# Nanobody mutations against an Mrr domain protein

The target was a type IV restriction endonuclease Mrr domain-containing protein from unclassified Acidobacteriota, possibly a single domain of it. The binding site combined a helical face with neighbouring strand and loop residues.

Target sequence: MLTAAVIGTYGEVHATAWLRANGWRCYRNTQLPGATDIEAAAGTRSLLVQVKTAIWPNFPASLSGEEKRSIVARANRNQKEAWLAQLQINREGALVGSITWTKLN

Starting nanobody (118 residues): QVQLVESGGGLVQPGGSLRLSCVASGFTFSIYMMNWFRQAPGKEREFVAGVLPFSGSTYYADSVKGRFTVSRDDAKNTVYLQMNSLKPEDTGVYYCKREDLGGNDDLWGQGTQVTVSS

Numbering is sequential along each chain, rather than by an antibody scheme. Every mutation was made in the nanobody, on the running best, and the partners listed for a mutated residue belong to the target. All structures and outcomes were computed, and none was checked by experiment.

## Design 1: F54Y and L101Y

Phe54 in CDR2 packed against target Tyr10, while Leu101 in CDR3 only grazed Thr9 and Arg28. Predicted binding improved, making this the running best. Tyr54 touched Leu2 as well as Tyr10, and Tyr101 lay against Thr9, Tyr10 and Val13. The added packing probably helped, although neither mutation could be credited alone.

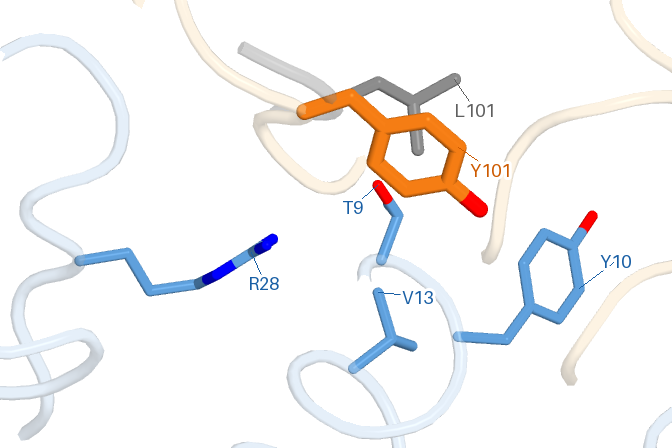
L101Y is shown with target Thr9, Tyr10, Val13 and Arg28, with the old side chain gray, the new one orange and target residues blue. The close-ups each come from a single predicted structure, whose polar contacts are dashed; only those that persist from model to model count as bonds in the text.

## Design 2: E99Y

Glu99 in CDR3 formed salt bridges with target Arg20 and Arg28 and touched Val13. Predicted binding was greatly reduced, and no reliable pose emerged. A neutral ring presumably could not replace a carboxylate paired with two positive side chains.

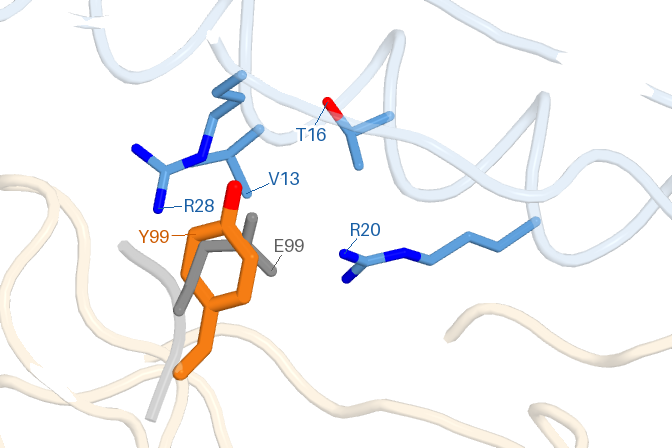
E99Y is shown with target Val13, Thr16, Arg20 and Arg28.

## Design 3: G102S

Gly102 in CDR3 made marginal contact with target Thr30. Serine sharply reduced predicted binding. Ser102 gained a backbone hydrogen bond to Thr30, and binder Asn104 bonded to target Gln31, while binder Ile31 lost its backbone bond to target Tyr10. These changes did not explain so large a loss.

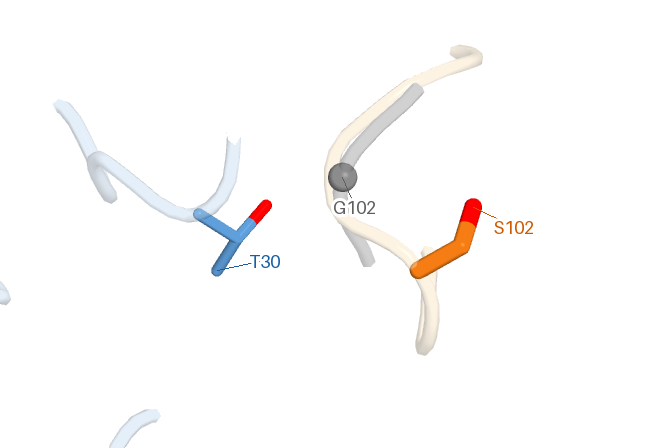
G102S is shown beside target Thr30.

## Design 4: Y101E

Tyr101 rested against target Thr9, Tyr10 and Val13. With glutamate here, predicted binding was much reduced and the pose became uncertain. A charge was probably costly against this uncharged, partly hydrophobic patch.

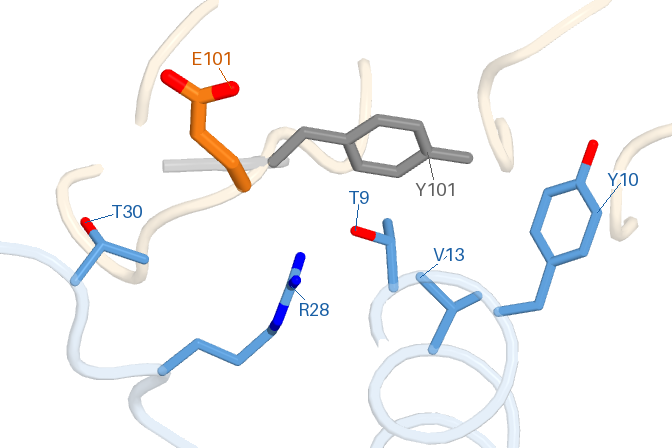
Y101E is shown with target Thr9, Tyr10, Val13, Arg28 and Thr30.

## Design 5: Y54W and E99L

Tyr54 contacted target Leu2 and Tyr10, and Glu99 bridged Arg20 and Arg28. The pair greatly reduced predicted binding, leaving no dependable pose. Losing the acid could have sufficed, as design 2 suggested, so the effect of tryptophan remained unknown.

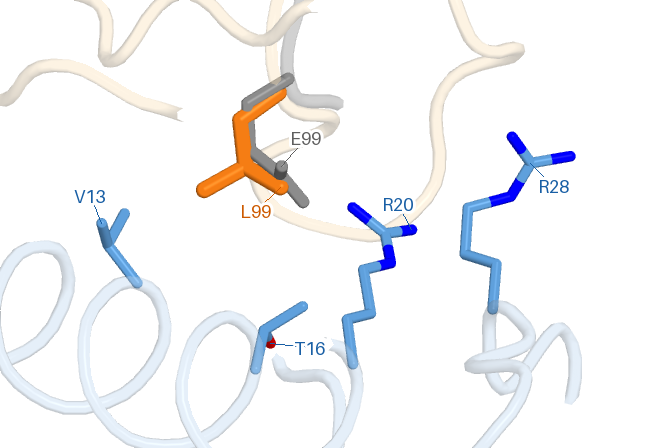
E99L is shown with target Val13, Thr16, Arg20 and Arg28.

## Design 6: N35Y

Asn35 in CDR1 scarcely reached target Arg20. Predicted binding was reduced. Tyr35 packed against Arg20 and hydrogen-bonded to it, and binder Tyr101 gained a backbone bond to target Arg28. However, binder Ile31 and Pro53 lost contacts with target Tyr10, as did binder Tyr54 with target Leu2. The larger ring may have shifted the nanobody, trading one edge of the interface for another.

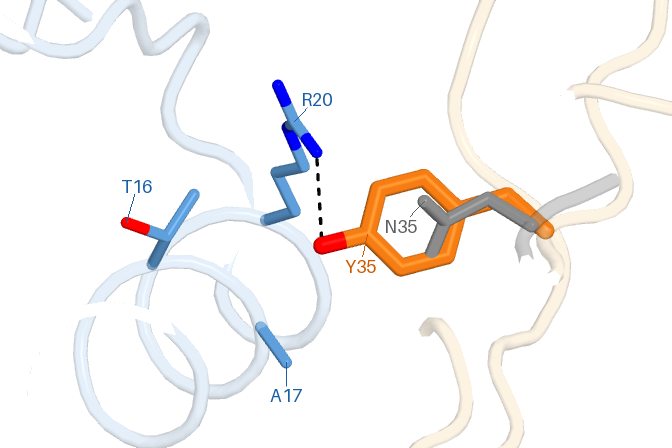
N35Y is shown with target Thr16, Ala17 and Arg20.

## Design 7: Y54G and G102D

Tyr54 lay against target Leu2 and Tyr10, while Gly102 brushed Thr30. Together the mutations improved predicted binding, and both were carried forward. Gly54 only grazed Glu92, so an aromatic ring was evidently dispensable there. Asp102 made a backbone hydrogen bond to Thr30, while binder Ile31 lost its bond to target Tyr10 and binder Glu99 left target Val13. The Thr30 and Tyr10 changes had also accompanied G102S, so they did not explain the gain.

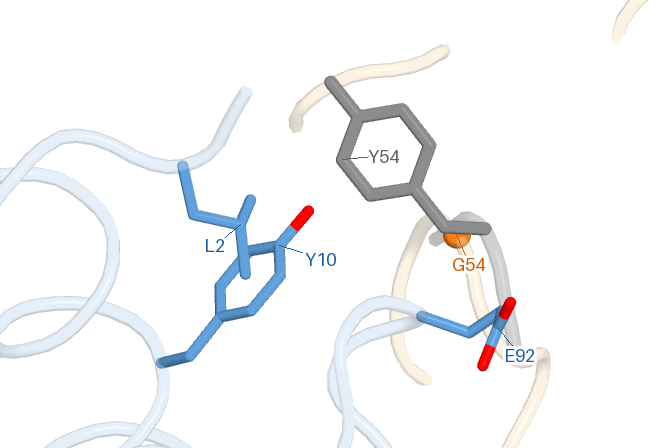
Y54G is shown with target Leu2, Tyr10 and Glu92.

## Design 8: Y101N

Tyr101 now packed against target Thr9 and Val13. Asparagine improved predicted binding and gave a new running best. Asn101 retained only the Thr9 packing. A compact, neutral amide may have suited this spot beside a threonine, although no new hydrogen bond appeared to support that explanation.

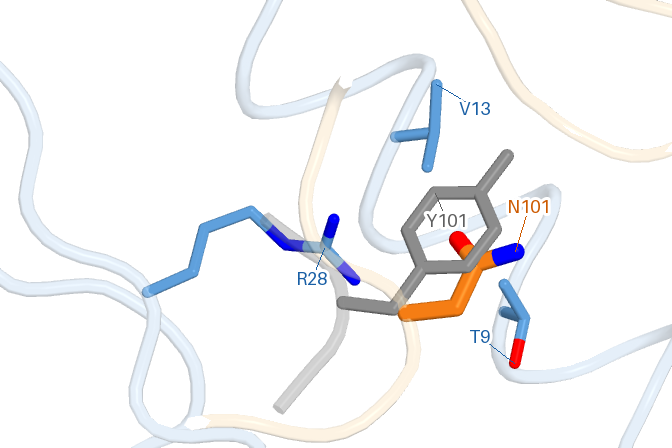
Y101N is shown with target Thr9, Val13 and Arg28.

## Design 9: G103A

Gly103 in CDR3 made a backbone hydrogen bond to target Thr30. Adding a methyl group greatly reduced predicted binding. Ala103 lost the bond and merely skimmed Arg28, and binder Pro53 lost its packing with target Tyr10. The loop may have needed a backbone conformation that glycine adopts more easily.

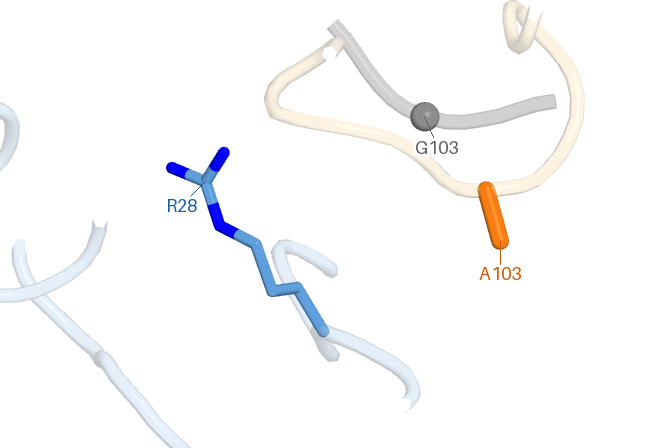
G103A is shown near target Arg28, with the old binder laid onto the new pose.

## Design 10: S55A and D100T

Ser55 in CDR2 touched target Glu92 and Ala94 and shared a backbone hydrogen bond with Glu92. Asp100 in CDR3 bonded through its backbone to Arg28. Predicted binding was strongly reduced, with no trustworthy pose. The old side chains may have helped position those backbones, but their contributions could not be separated.

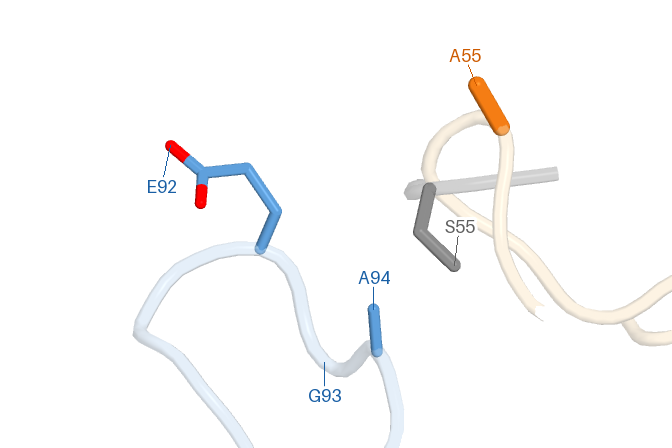
S55A is shown with target Glu92, Gly93 and Ala94.

## Design 11: G54E

Gly54 lightly touched target Tyr10 and Glu92. Glutamate reduced predicted binding severely, and the nanobody could not be placed reliably. Since phenylalanine and tyrosine had fitted earlier, repulsion from Glu92 was a likelier cause than size.

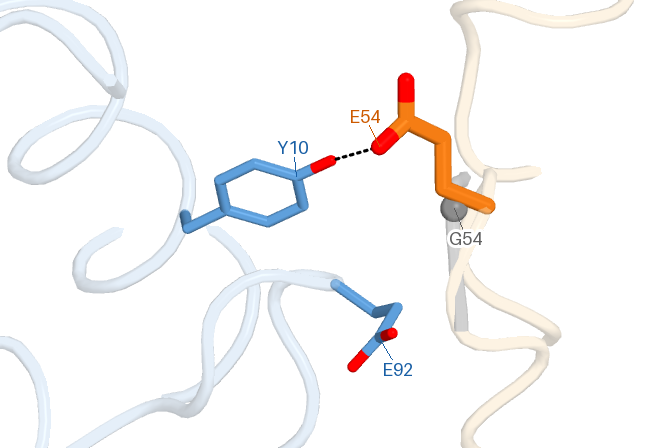
G54E is shown with target Tyr10 and Glu92.

## Design 12: S57Y and N101S

Ser57 in CDR2 grazed target His14, Ala94 and Leu95, while Asn101 packed against Thr9. Predicted binding was greatly reduced, and the pose was unresolved. Tyrosine may have crowded the target, or serine may have offered Thr9 too little contact.

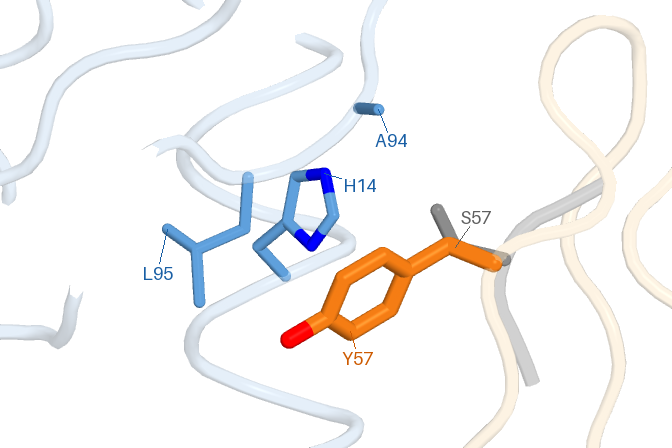
S57Y is shown with target His14, Ala94 and Leu95.

## Design 13: E99A and D100S

Glu99 paired with target Arg20 and Arg28, and the Asp100 backbone bonded to Arg28. Removing both acids sharply reduced predicted binding and left the pose in doubt. Neither replacement could balance the arginines' charge, a likely cause consistent with the other Glu99 mutations.

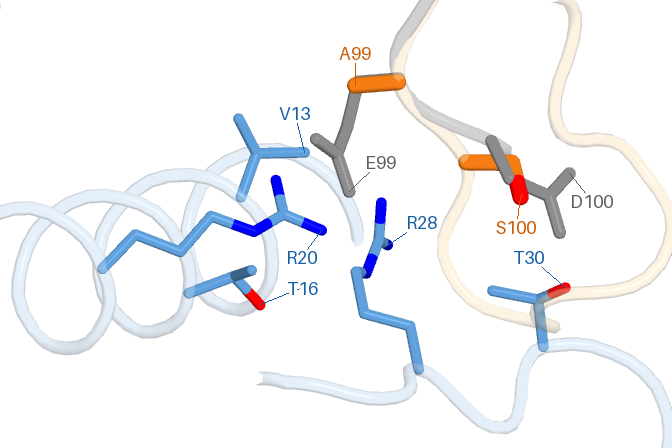
E99A and D100S are shown with target Val13, Thr16, Arg20, Arg28 and Thr30, with the variant laid onto the earlier design's pose.

## Design 14: G54S and N101I

Gly54 sat at the fringe of target Tyr10 and Glu92, and Asn101 touched Thr9. The combination reduced predicted binding. Ser54 hydrogen-bonded to the Glu92 backbone and Ile101 still packed against Thr9, but binder Tyr59 lost contact with target Ala21. The new bond brought no net benefit, and neither mutation could be singled out.

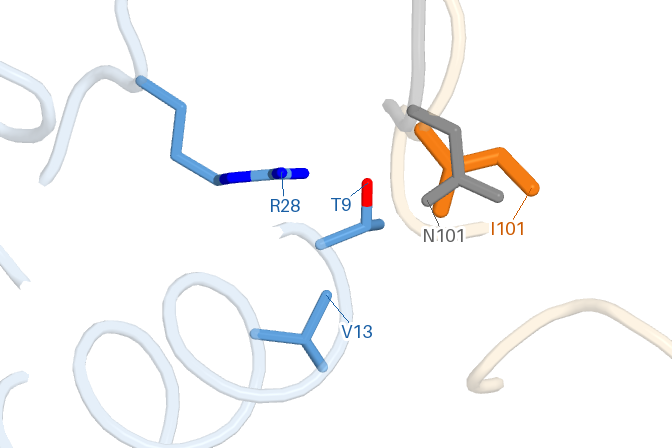
N101I is shown with target Thr9, Val13 and Arg28.

## Design 15: S57R

Ser57 lay just within reach of target His14, Ala94 and Leu95. Predicted binding was much reduced by arginine, and no convincing pose was found. Together with design 12, this suggested limited room for a large side chain.

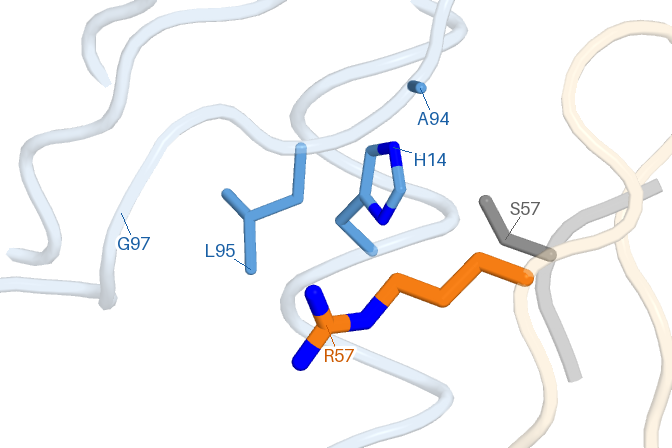
S57R is shown with target His14, Ala94, Leu95 and Gly97.

## Design 16: G54E and S55K

Gly54 bordered target Tyr10 and Glu92, while Ser55 held the Glu92 backbone and touched Ala94. Predicted binding was greatly reduced, without a reliable pose. Although lysine could in principle pair with Glu92, it did not rescue G54E, and its own effect remained unknown.

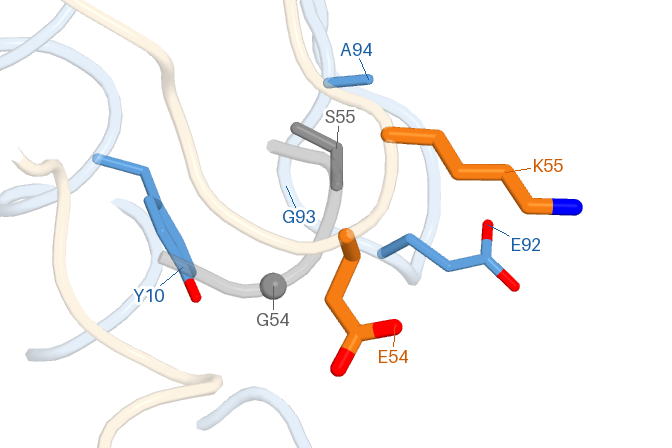
G54E and S55K are shown with target Tyr10, Glu92, Gly93 and Ala94.

## Design 17: Y59S and D102H

Tyr59 in CDR2 hydrogen-bonded to target His14 and packed against His14, Ala17, Trp18 and Ala21. Asp102 by now only brushed Thr30 and Gln31. These mutations strongly reduced predicted binding and left the placement uncertain. Losing the broad tyrosine contact was the likelier cause, though histidine may have contributed.

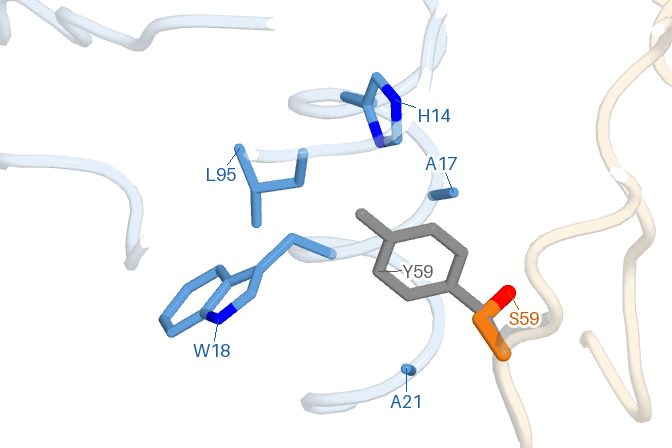
Y59S is shown with target His14, Ala17, Trp18, Ala21 and Leu95, with the variant laid onto the earlier design's pose.

## Design 18: D100K

Asp100 bonded through its backbone to target Arg28. Reversing its charge reduced predicted binding. Lys100 kept that bond, added another to the Arg28 backbone and packed against Thr30. Placing a positive charge near the arginine probably outweighed these gains.

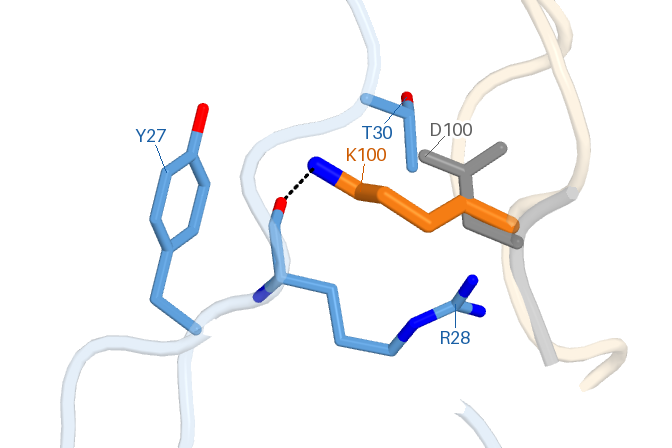
D100K is shown with target Tyr27, Arg28 and Thr30.

## The overall best

Design 8 was the best overall, differing from the start by F54G, L101N and G102D. Its predicted binding was greatly improved over the starting nanobody, and its interface was modelled with confidence.

Final sequence: QVQLVESGGGLVQPGGSLRLSCVASGFTFSIYMMNWFRQAPGKEREFVAGVLPGSGSTYYADSVKGRFTVSRDDAKNTVYLQMNSLKPEDTGVYYCKREDNDGNDDLWGQGTQVTVSS

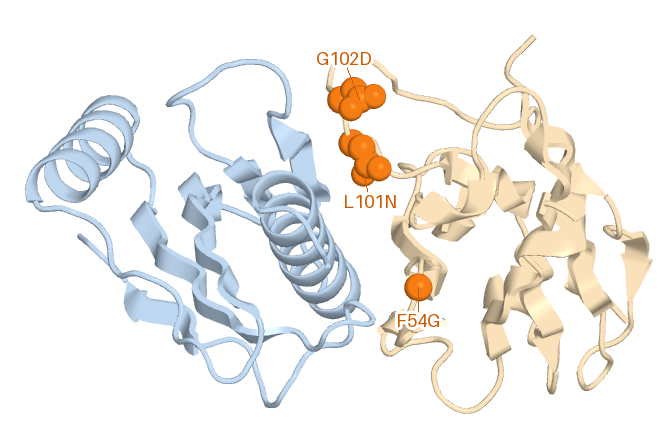
The final complex is shown with the target pale blue, the binder pale orange and side chains that differ from the start as orange spheres.

## What this target wants from a binder

The predictions favored acidic residues facing the target's arginines. Binder Glu99 bridged Arg20 and Arg28, and every design replacing it fared far worse. Aspartate was preferred to lysine at binder position 100, and framework Glu44 paired with target Arg25.

The helical face was covered by hydrophobic and aromatic side chains. Binder Tyr59 spanned target His14 to Ala21, supported by binder Met33, Phe37, Phe47, Leu52 and Pro53, none of which was varied.

Near the target's loops, the predictions favored small binder residues: Ser55 against target Glu92, Ser57 beside target Ala94 and Leu95, and Gly103 bonded to target Thr30. Neutral Asn101 was preferred beside target Thr9, while Gly54 and Asp102 were supported only as a pair.

The predictions argued against glutamate at binder positions 54 and 101, large side chains at 35 and 57, serine at 102 and even alanine at 103. Extra hydrogen bonds alone were a poor guide, since several designs gained them while predicted binding was reduced.